# Mutating a minibinder against NADH dehydrogenase assembly factor 3

The chemical problem at this site is a surface that mixes leucine, methionine and phenylalanine with charges of both signs, spread over helices, strands and loops. A binder has to cover the nonpolar groups without stranding the polar ones. The target is NADH dehydrogenase [ubiquinone] 1 alpha subcomplex assembly factor 3 from Polymorphobacter arshaanensis, and the binder has 70 residues. All structures and binding effects here are computed, and none has been tested by experiment.

Target sequence: MRPKTRRAANASRRVPNALRRASSRMLKFEPQHTDALLVEGYAGRGFVVGGNVWPEGVLVSARAVWALTALDCDAFTALETAEPAIELVLIGTGSTMQRPDLALLKALQAKGWATEFMDSRAAARTYNVLVNEGRHVAAGLLAT

Starting binder: QDEEEAKEWIEYAKERLESYAKNYPNSFNLYGFEDFLKELIKELEESGFYDEEKEFKDFVKKVLEERRKQ

Modelled complex:
């Protein structure tokens, strides 16, 4: 017997609360089955992602979130295995727009990712718009 | 040194502008990109790189004109 309301069942799912707390350095969590991770708000200098408070910076994609402390190439390596492949990395430079090092931008582009940079809150808003459009985007957001 | 860095930023900005115009016309024209272009132009002017500033402004105008024809 195949239910005709499968979409309605999916709409009731939530991000598992086992990883909602930002007090742990174990930072990866899984969203509930159909919803992409969004930057839901701000907390102090940090962000609210998937119902959890991240008191510092984050790297976020539709499927996963990690702590982010600096804008260097190593901070983005987790994106290399993303499925589907990331097409755009948004770089949030903190409370104001700052140009990142060109070497970083070129290194990310060499991985096949387009890059854009802006202040972190603008990057978070842009990330949410693009993820909701179905784009394969990630955002690395420095704390504000 | 400063001139070389300015040329690298101009190259980056040109690549991003063409990508914006070609690949992401509706998703890319929003946040921060215009601020970056304005900041770069201002920096070129304040640093005395007037030929590079004019060349960059002309490039931006050209790309935006070609986009409007789409």
């Amino acid at each position: 017997m195949r239910p005709k309301t499968r979409r309605a069942a999916n709409a009731s799912r939530r991000v598992p609360n086992a990883l909602r707390r930002a007090s742990s350095r174990m930072l990866k969590f899984e969203p509930q089955h159909t919803d992409a991770l969004l930057v839901e708000g701000y907390a102090g200098r940090g962000f609210v992602v998937g119902g959890n408070v991240w008191p510092e910076g984050v790297l976020v994609s539709a499927r996963a979130v990690w702590a982010l402390t600096a804008l260097d190439c190593d901070a983005f390596t987790a994106l290399e295995t993303a499925e589907p492949a990331i097409e755009l990395v948004l770089i949030g430079t903190g409370s104001t727009m700052q140009r990142p090092d060109l070497a970083l931008l070129k290194a990310l582009q060499a991985k096949g990712w387009a890059t854009e940079f802006m202040d972190s809150r603008a990057a978070a808003r842009t990330y949410n718009v693009l993820v909701n459009e179905g784009r394969h985007v990630a955002a690395g957001l420095l704390a504000t | 040194q400063d001139e070389e860095e300015a040329k690298e930023w101009i190259e980056y900005a040109k690549e991003r502008l063409e990508s914006y115009a070609k690949n992401y016309p509706n998703s890319f024209n929003l946040y921060g990109f215009e601020d970056f272009l304005k900041e770069l132009i201002k920096e070129l002017e304040e640093s005395g790189f007037y030929d590079e500033e004019k060349e960059f402004k002309d490039f931006v105008k050209k790309v935006l004109e070609e986009r409007r024809k789409q």

Residues numbered up to 70 below belong to the binder, and all higher numbers to the target. Initially, binder helix 1 sets Trp9 and Tyr12 against target Leu102, Leu105 and Phe117, while Arg16 pairs with Glu116. Helix 2 places Phe36 on Arg99 and Phe117, with Glu39 and Glu43 forming salt bridges to Arg99. Each design is built on, and compared with, the baseline, meaning the best design so far.

Design 1. The predicted effect of G32S, F33L and F36Y on target engagement is a reduction. In the baseline, Phe36 packs against target Arg99 and Phe117, Gly32 grazes Phe117 and Met118, and Phe33 grazes Glu116. The variant has no reliable bound model. New hydroxyls at 32 and 36 may crowd this largely nonpolar patch, but the three helix 2 mutations cannot be separated. None is kept.

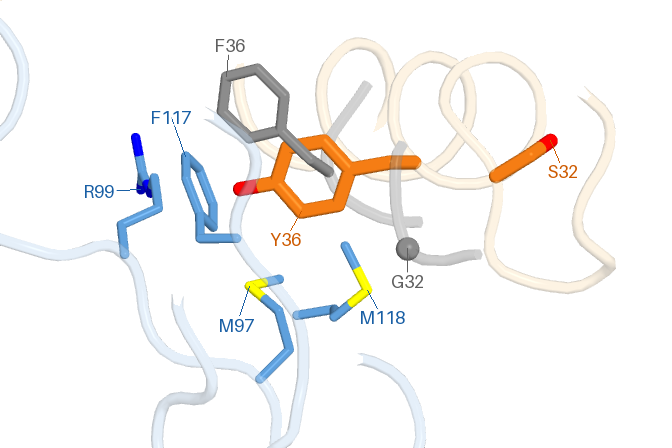
F36Y and G32S, superposed on the earlier pose near target Met97, Arg99, Phe117 and Met118, with old side chains gray, new ones orange and target residues blue. Here and below, any dashes link polar atoms that lie close in one sampled model; the text follows the consensus of the predictions, so the two can differ.

Design 2. The F28D variant is predicted to bind about as strongly as the baseline. Phe28, on helix 2, only brushes target Leu88 and Glu116, and Asp28 makes no lasting contact. Trading a ring for a small acid with so little effect suggests that the ring contributes little. The baseline stays.

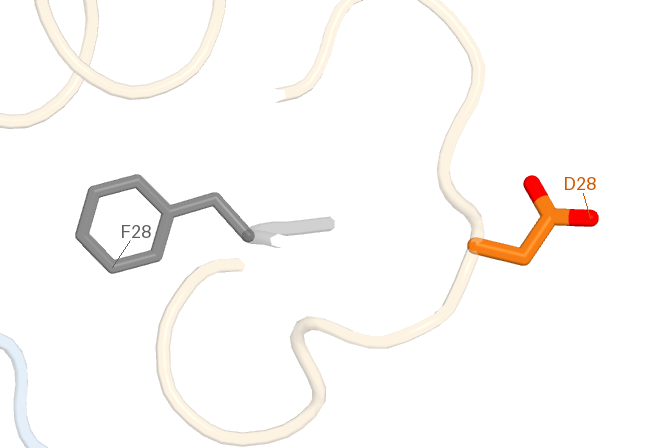
F28D, with the old binder superposed on the new pose and no target residue near enough to draw.

Design 3. The computed consequence of W9F with Y31N is weakened binding. Trp9 spans target Arg99, Leu102, Leu105 and Phe117, while Tyr31 rests on Ala122 and Thr126. With both side chains shrunk, no dependable pose emerges. Lost aromatic surface is a plausible cause, though either mutation could be responsible. Both are dropped.

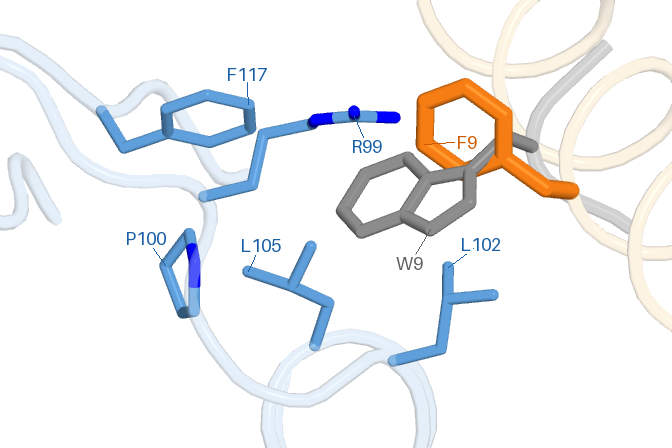
W9F, superposed on the earlier pose beside target Arg99, Leu102, Leu105 and Phe117.

Design 4. S19R, in binder helix 1, strengthens predicted binding. Ser19 has no persistent partner, whereas Arg19 packs on target Ala114, hydrogen-bonds to the Thr115 backbone and forms a salt bridge with Glu116. Arginine appears to supply the reach, hydrogen-bond donors and positive charge that this strand can use. Binder Glu8 also gains packing on Leu102. This becomes the baseline.

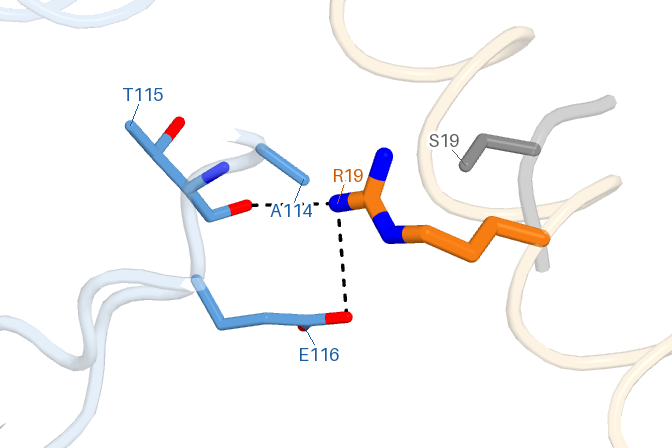
S19R beside target Ala114, Thr115 and Glu116.

Design 5. R19D with E43Q is likely to be highly detrimental to binding. Arg19 engages the target strand from Ala114 to Glu116, and Glu43 pairs with Arg99; the variant cannot be placed with confidence. Aspartate would face Glu116 with a like charge, and glutamine cannot form a salt bridge, so both mutations may contribute. The baseline stays.

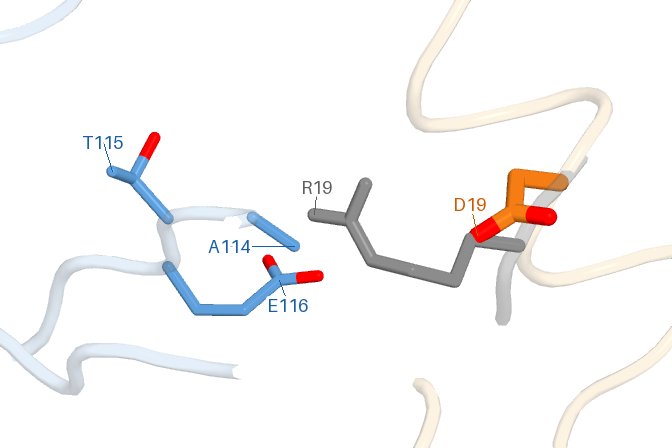
R19D beside target Ala114, Thr115 and Glu116.

Design 6. The modeled effect of Y12L on target engagement is a large reduction. Tyr12 packs on target Leu105, Gln109 and Phe117 and hydrogen-bonds to Thr115, including its backbone. No credible pose is found with leucine, which is nonpolar but lacks both the ring and the hydroxyl. The position probably needs packing and hydrogen bonding together. Tyr12 stays.

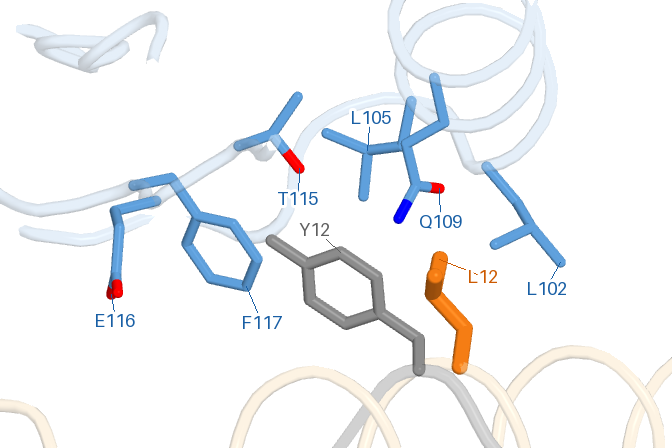
Y12L, superposed on the earlier pose near target Leu105, Gln109, Thr115 and Phe117.

Design 7. The variant carrying Y12G, R16Q and L40I is predicted to bind far less strongly than the baseline. Glycine removes the whole Tyr12 side chain and tends to destabilize helices. Glutamine removes the charge of Arg16, which pairs with target Glu116 and hydrogen-bonds to the Phe117 backbone. Leu40 only skims Arg99. The variant's placement is uncertain, and design 6 suggests that losing Tyr12 could be enough. All three are dropped.

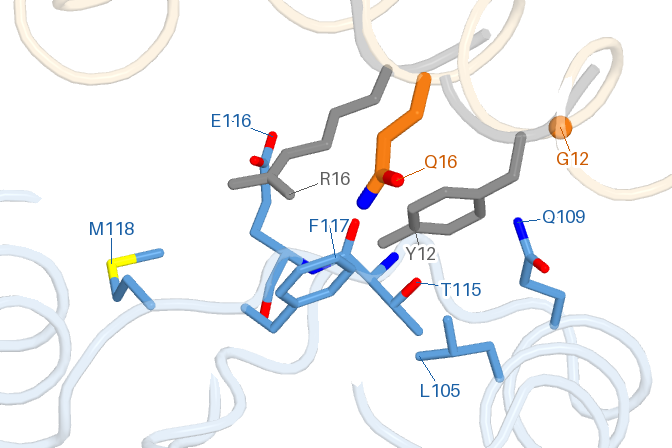
R16Q and Y12G, superposed on the earlier pose near target Leu105, Thr115, Glu116 and Phe117.

Design 8. The expected consequence of R16N, F36I and E39D is greatly weakened binding. The baseline has Arg16 paired with target Glu116, Phe36 packed on Met97, Arg99 and Phe117, and Glu39 paired with Arg99. All three side chains become smaller, and no reliable complex results. Lost charge at 16 or lost ring surface at 36 could explain this, but no single mutation is isolated. The baseline stays.

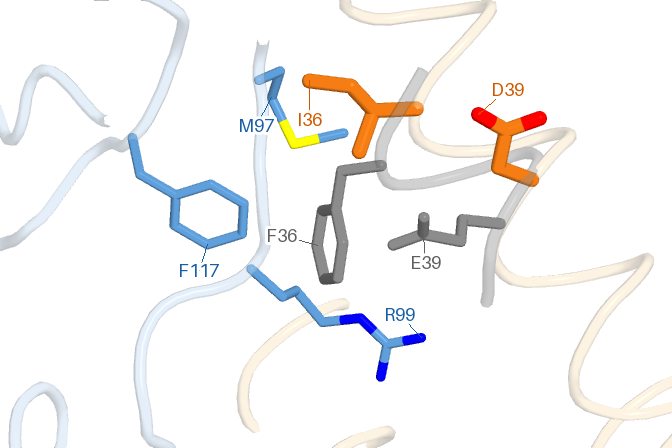
F36I and E39D, superposed on the earlier pose near target Met97, Arg99 and Phe117.

Design 9. R19F, in binder helix 1, sharply weakens predicted binding. Phenylalanine is large, but it can replace neither arginine's hydrogen bond to target Thr115 nor its salt bridge with Glu116, and the variant has no trustworthy pose. Bulk alone seems insufficient here. Arg19 stays.

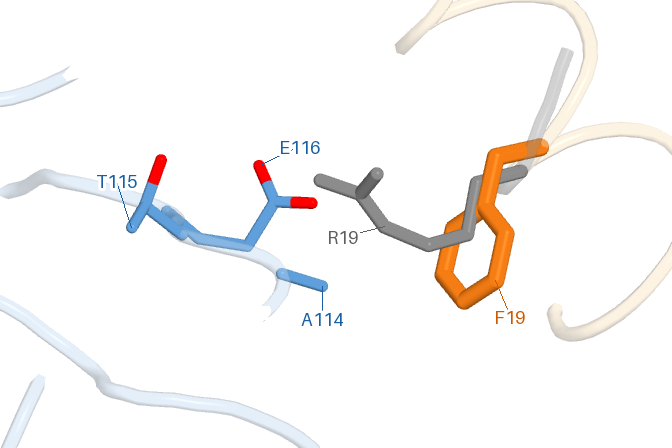
R19F beside target Ala114, Thr115 and Glu116.

Design 10. G32Y is likely to be very damaging to binding. Gly32 lies just against target Met97 and Met118, and with tyrosine there the binder finds no dependable placement. The slight contact of a glycine may mean that the helix passes too close to leave room for a side chain, which would also fit G32S in design 1. Gly32 stays.

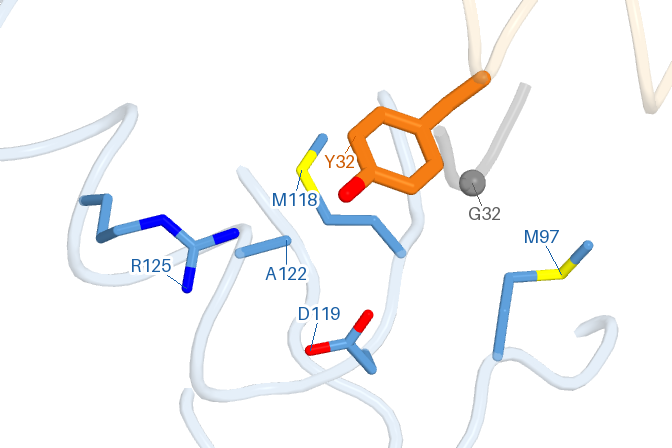
G32Y near target Met97, Met118, Asp119 and Ala122.

Design 11. The predicted effect of E39W on target engagement is a steep drop. Glu39, on helix 2, forms a salt bridge with target Arg99. Tryptophan can stack on arginine in principle, but no convincing bound model appears. The lost charge, the added bulk or both may be responsible. The mutation is dropped.

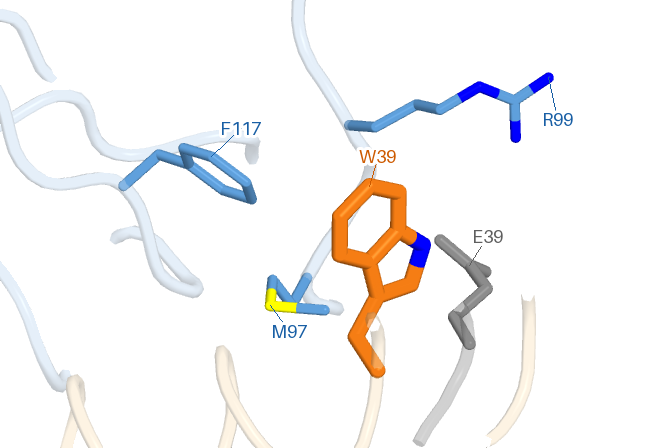
E39W near target Met97, Arg99 and Phe117.

Design 12. The F28Q variant is predicted to bind more strongly than the baseline. Neither Phe28 nor Gln28 holds a lasting target contact here, so the contacts do not explain the gain. Glutamine may suit an exposed helical position better than a bare ring does, and it favors helices more than the aspartate of design 2. This becomes the baseline.

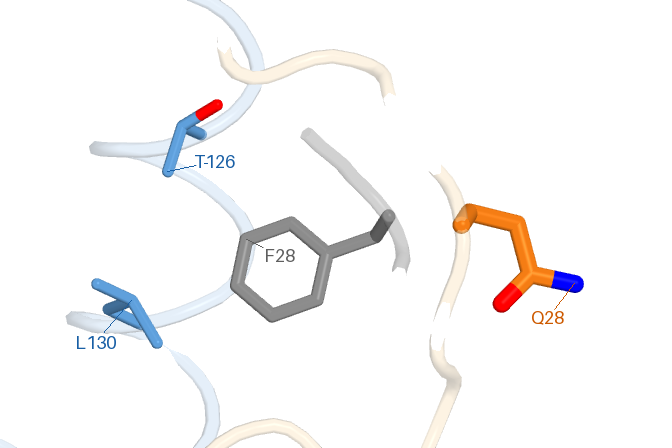
F28Q near target Thr126 and Leu130.

Design 13. The computed consequence of N29I, F33L and E39D is strengthened binding. Asn29 has no regular partner, whereas Ile29 packs on target Glu116. Position 33 makes no lasting contact either way, and Asp39 preserves the salt bridge to Arg99. Binder Gln28 gains packing on Val129, while Tyr31 loses Met118. The added nonpolar surface at 29 is a plausible contributor, but it is not isolated. F33L and E39D, earlier parts of designs 1 and 8, are evidently tolerated in this setting. All three carry forward.

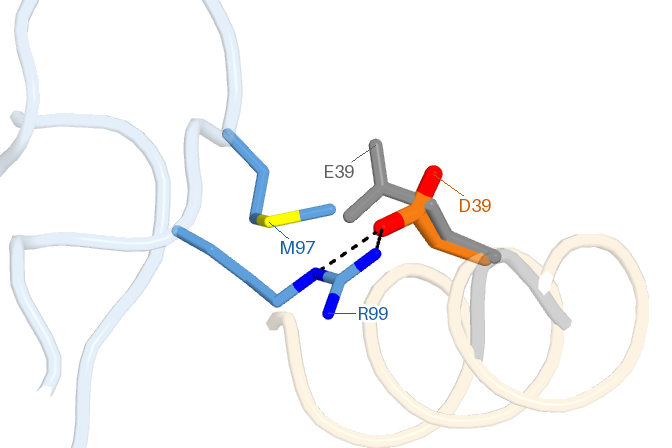
E39D beside target Met97 and Arg99.

Design 14. R19N, in binder helix 1, greatly weakens predicted binding. Asparagine can donate hydrogen bonds, but it is neutral and probably too short to reproduce arginine's contacts with target Ala114, Thr115 and Glu116. No reliable pose is obtained, suggesting that polarity alone is also insufficient. Arg19 stays.

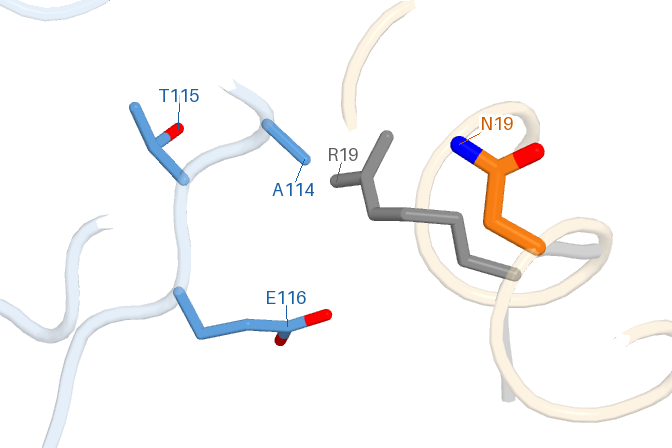
R19N, superposed on the earlier pose beside target Ala114, Thr115 and Glu116.

Design 15. D35E is likely to be beneficial for binding. Both acids pack on target Met97, and Glu35 also comes near the like charge of Asp119. Binder Asp39 gains packing on Met97, while Gln28 loses Val129. These mixed changes do not clearly explain the result; better coverage of Met97 and glutamate's greater helix preference may outweigh the repulsion. This becomes the baseline.

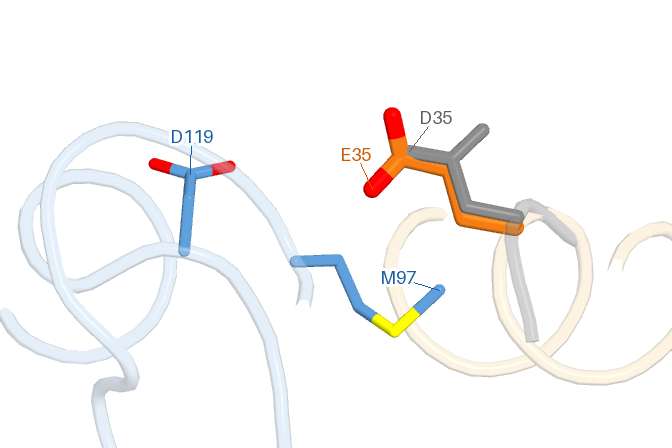
D35E beside target Met97 and Asp119.

Design 16. The modeled effect of Q1M with E15Q on target engagement is an improvement. At the binder's N-terminus, Gln1 has no steady partner and Met1 just reaches target Arg99. On helix 1, Glu15 and Gln15 both brush Gln109. Such faint contacts explain little. Removing a negative charge may help, but neither mutation is tested alone. Both carry forward.

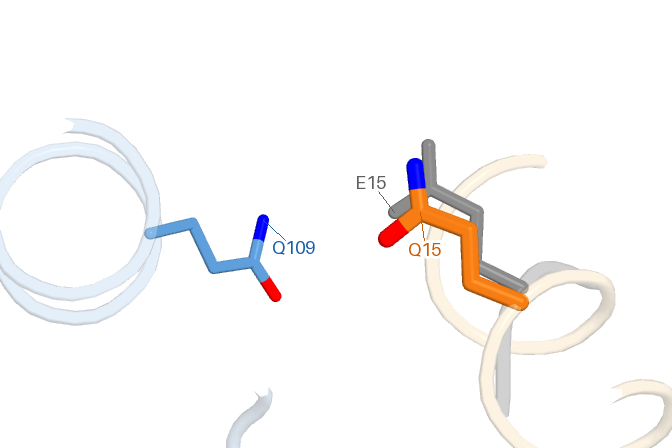
E15Q beside target Gln109.

Design 17. The variant with E5R and R19I is predicted to bind less strongly than the baseline. Position 5 grazes target Leu102 with either side chain. Ile19 keeps the packing on Ala114 but loses the Thr115 hydrogen bond and the Glu116 salt bridge. Elsewhere, Trp9 loses Phe117, Tyr24 loses Leu130, and Tyr12 gains Leu102 while losing its bond to the Thr115 backbone. The missing arginine contacts probably matter most, though E5R may contribute. The baseline stays.

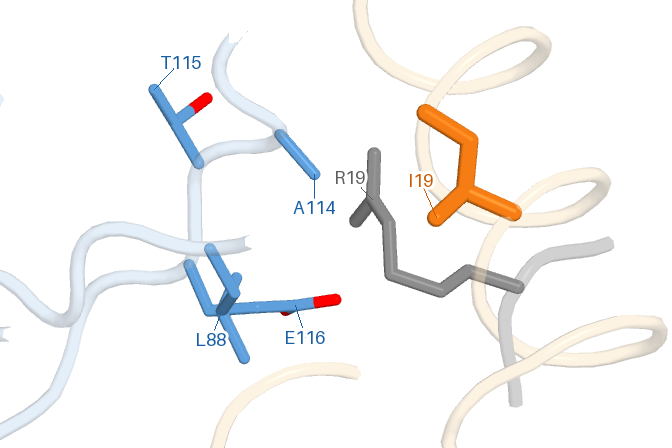
R19I near target Leu88, Ala114, Thr115 and Glu116.

Design 18. The expected consequence of F36K is severely weakened binding. Phe36 packs on target Arg99 and Phe117. Lys36 packs on Met97 and Phe117, pairs with Glu116 and hydrogen-bonds to the Phe117 backbone. Meanwhile, binder Arg16 loses its own bond to that backbone, Ile29 loses Leu130, and Glu35 no longer sits close to Asp119. Lysine seems to compete with Arg16 while giving up the ring's packing, so new polar contacts need not be a net gain. Phe36 stays.

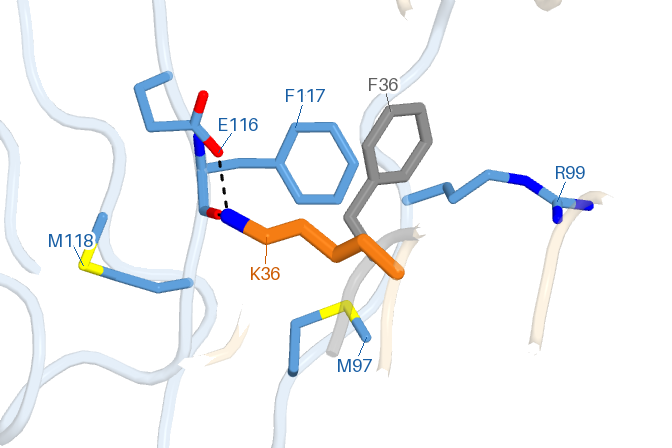
F36K among target Met97, Arg99, Glu116, Phe117 and Met118.

The best overall is design 16, carrying Q1M, E15Q, S19R, F28Q, N29I, F33L, D35E and E39D. Its interface is confidently modeled, and its predicted binding is far better than that of the starting binder.

Final binder: MDEEEAKEWIEYAKQRLERYAKNYPNSQILYGLEEFLKDLIKELEESGFYDEEKEFKDFVKKVLEERRKQ

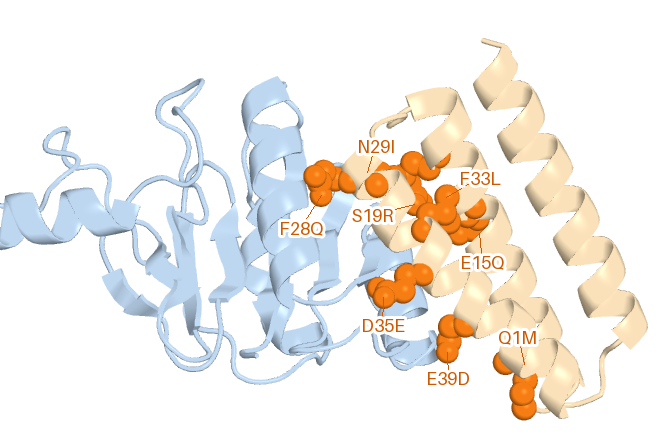
The final complex, with the target pale blue, the binder pale orange and side chains that differ from the start as orange spheres.

The predictions favor a binder that surrounds target Phe117 with aromatic side chains: Trp9, which also covers Leu102 and Leu105; Tyr12, which also hydrogen-bonds to Thr115; and Phe36, which also packs on Arg99. Along the target strand from Ala114 to Phe117, they favor long, positive hydrogen-bond donors, with Arg16 and Arg19 both pairing with Glu116. Target Arg99 is met by acids at 39 and 43, and either aspartate or glutamate serves at 39. The evidence is most direct for positions 12, 19, 32, 36 and 39, since 9, 16 and 43 change only alongside other mutations.

Around this core, the favored model has Gln28 on target Thr126, Ile29 on Glu116, Thr126 and Leu130, and Glu35 on Met97. The predictions disfavor bulk at 32 or 39, leucine in place of Tyr12, lysine in place of Phe36, and acidic, short polar or nonpolar replacements for Arg19.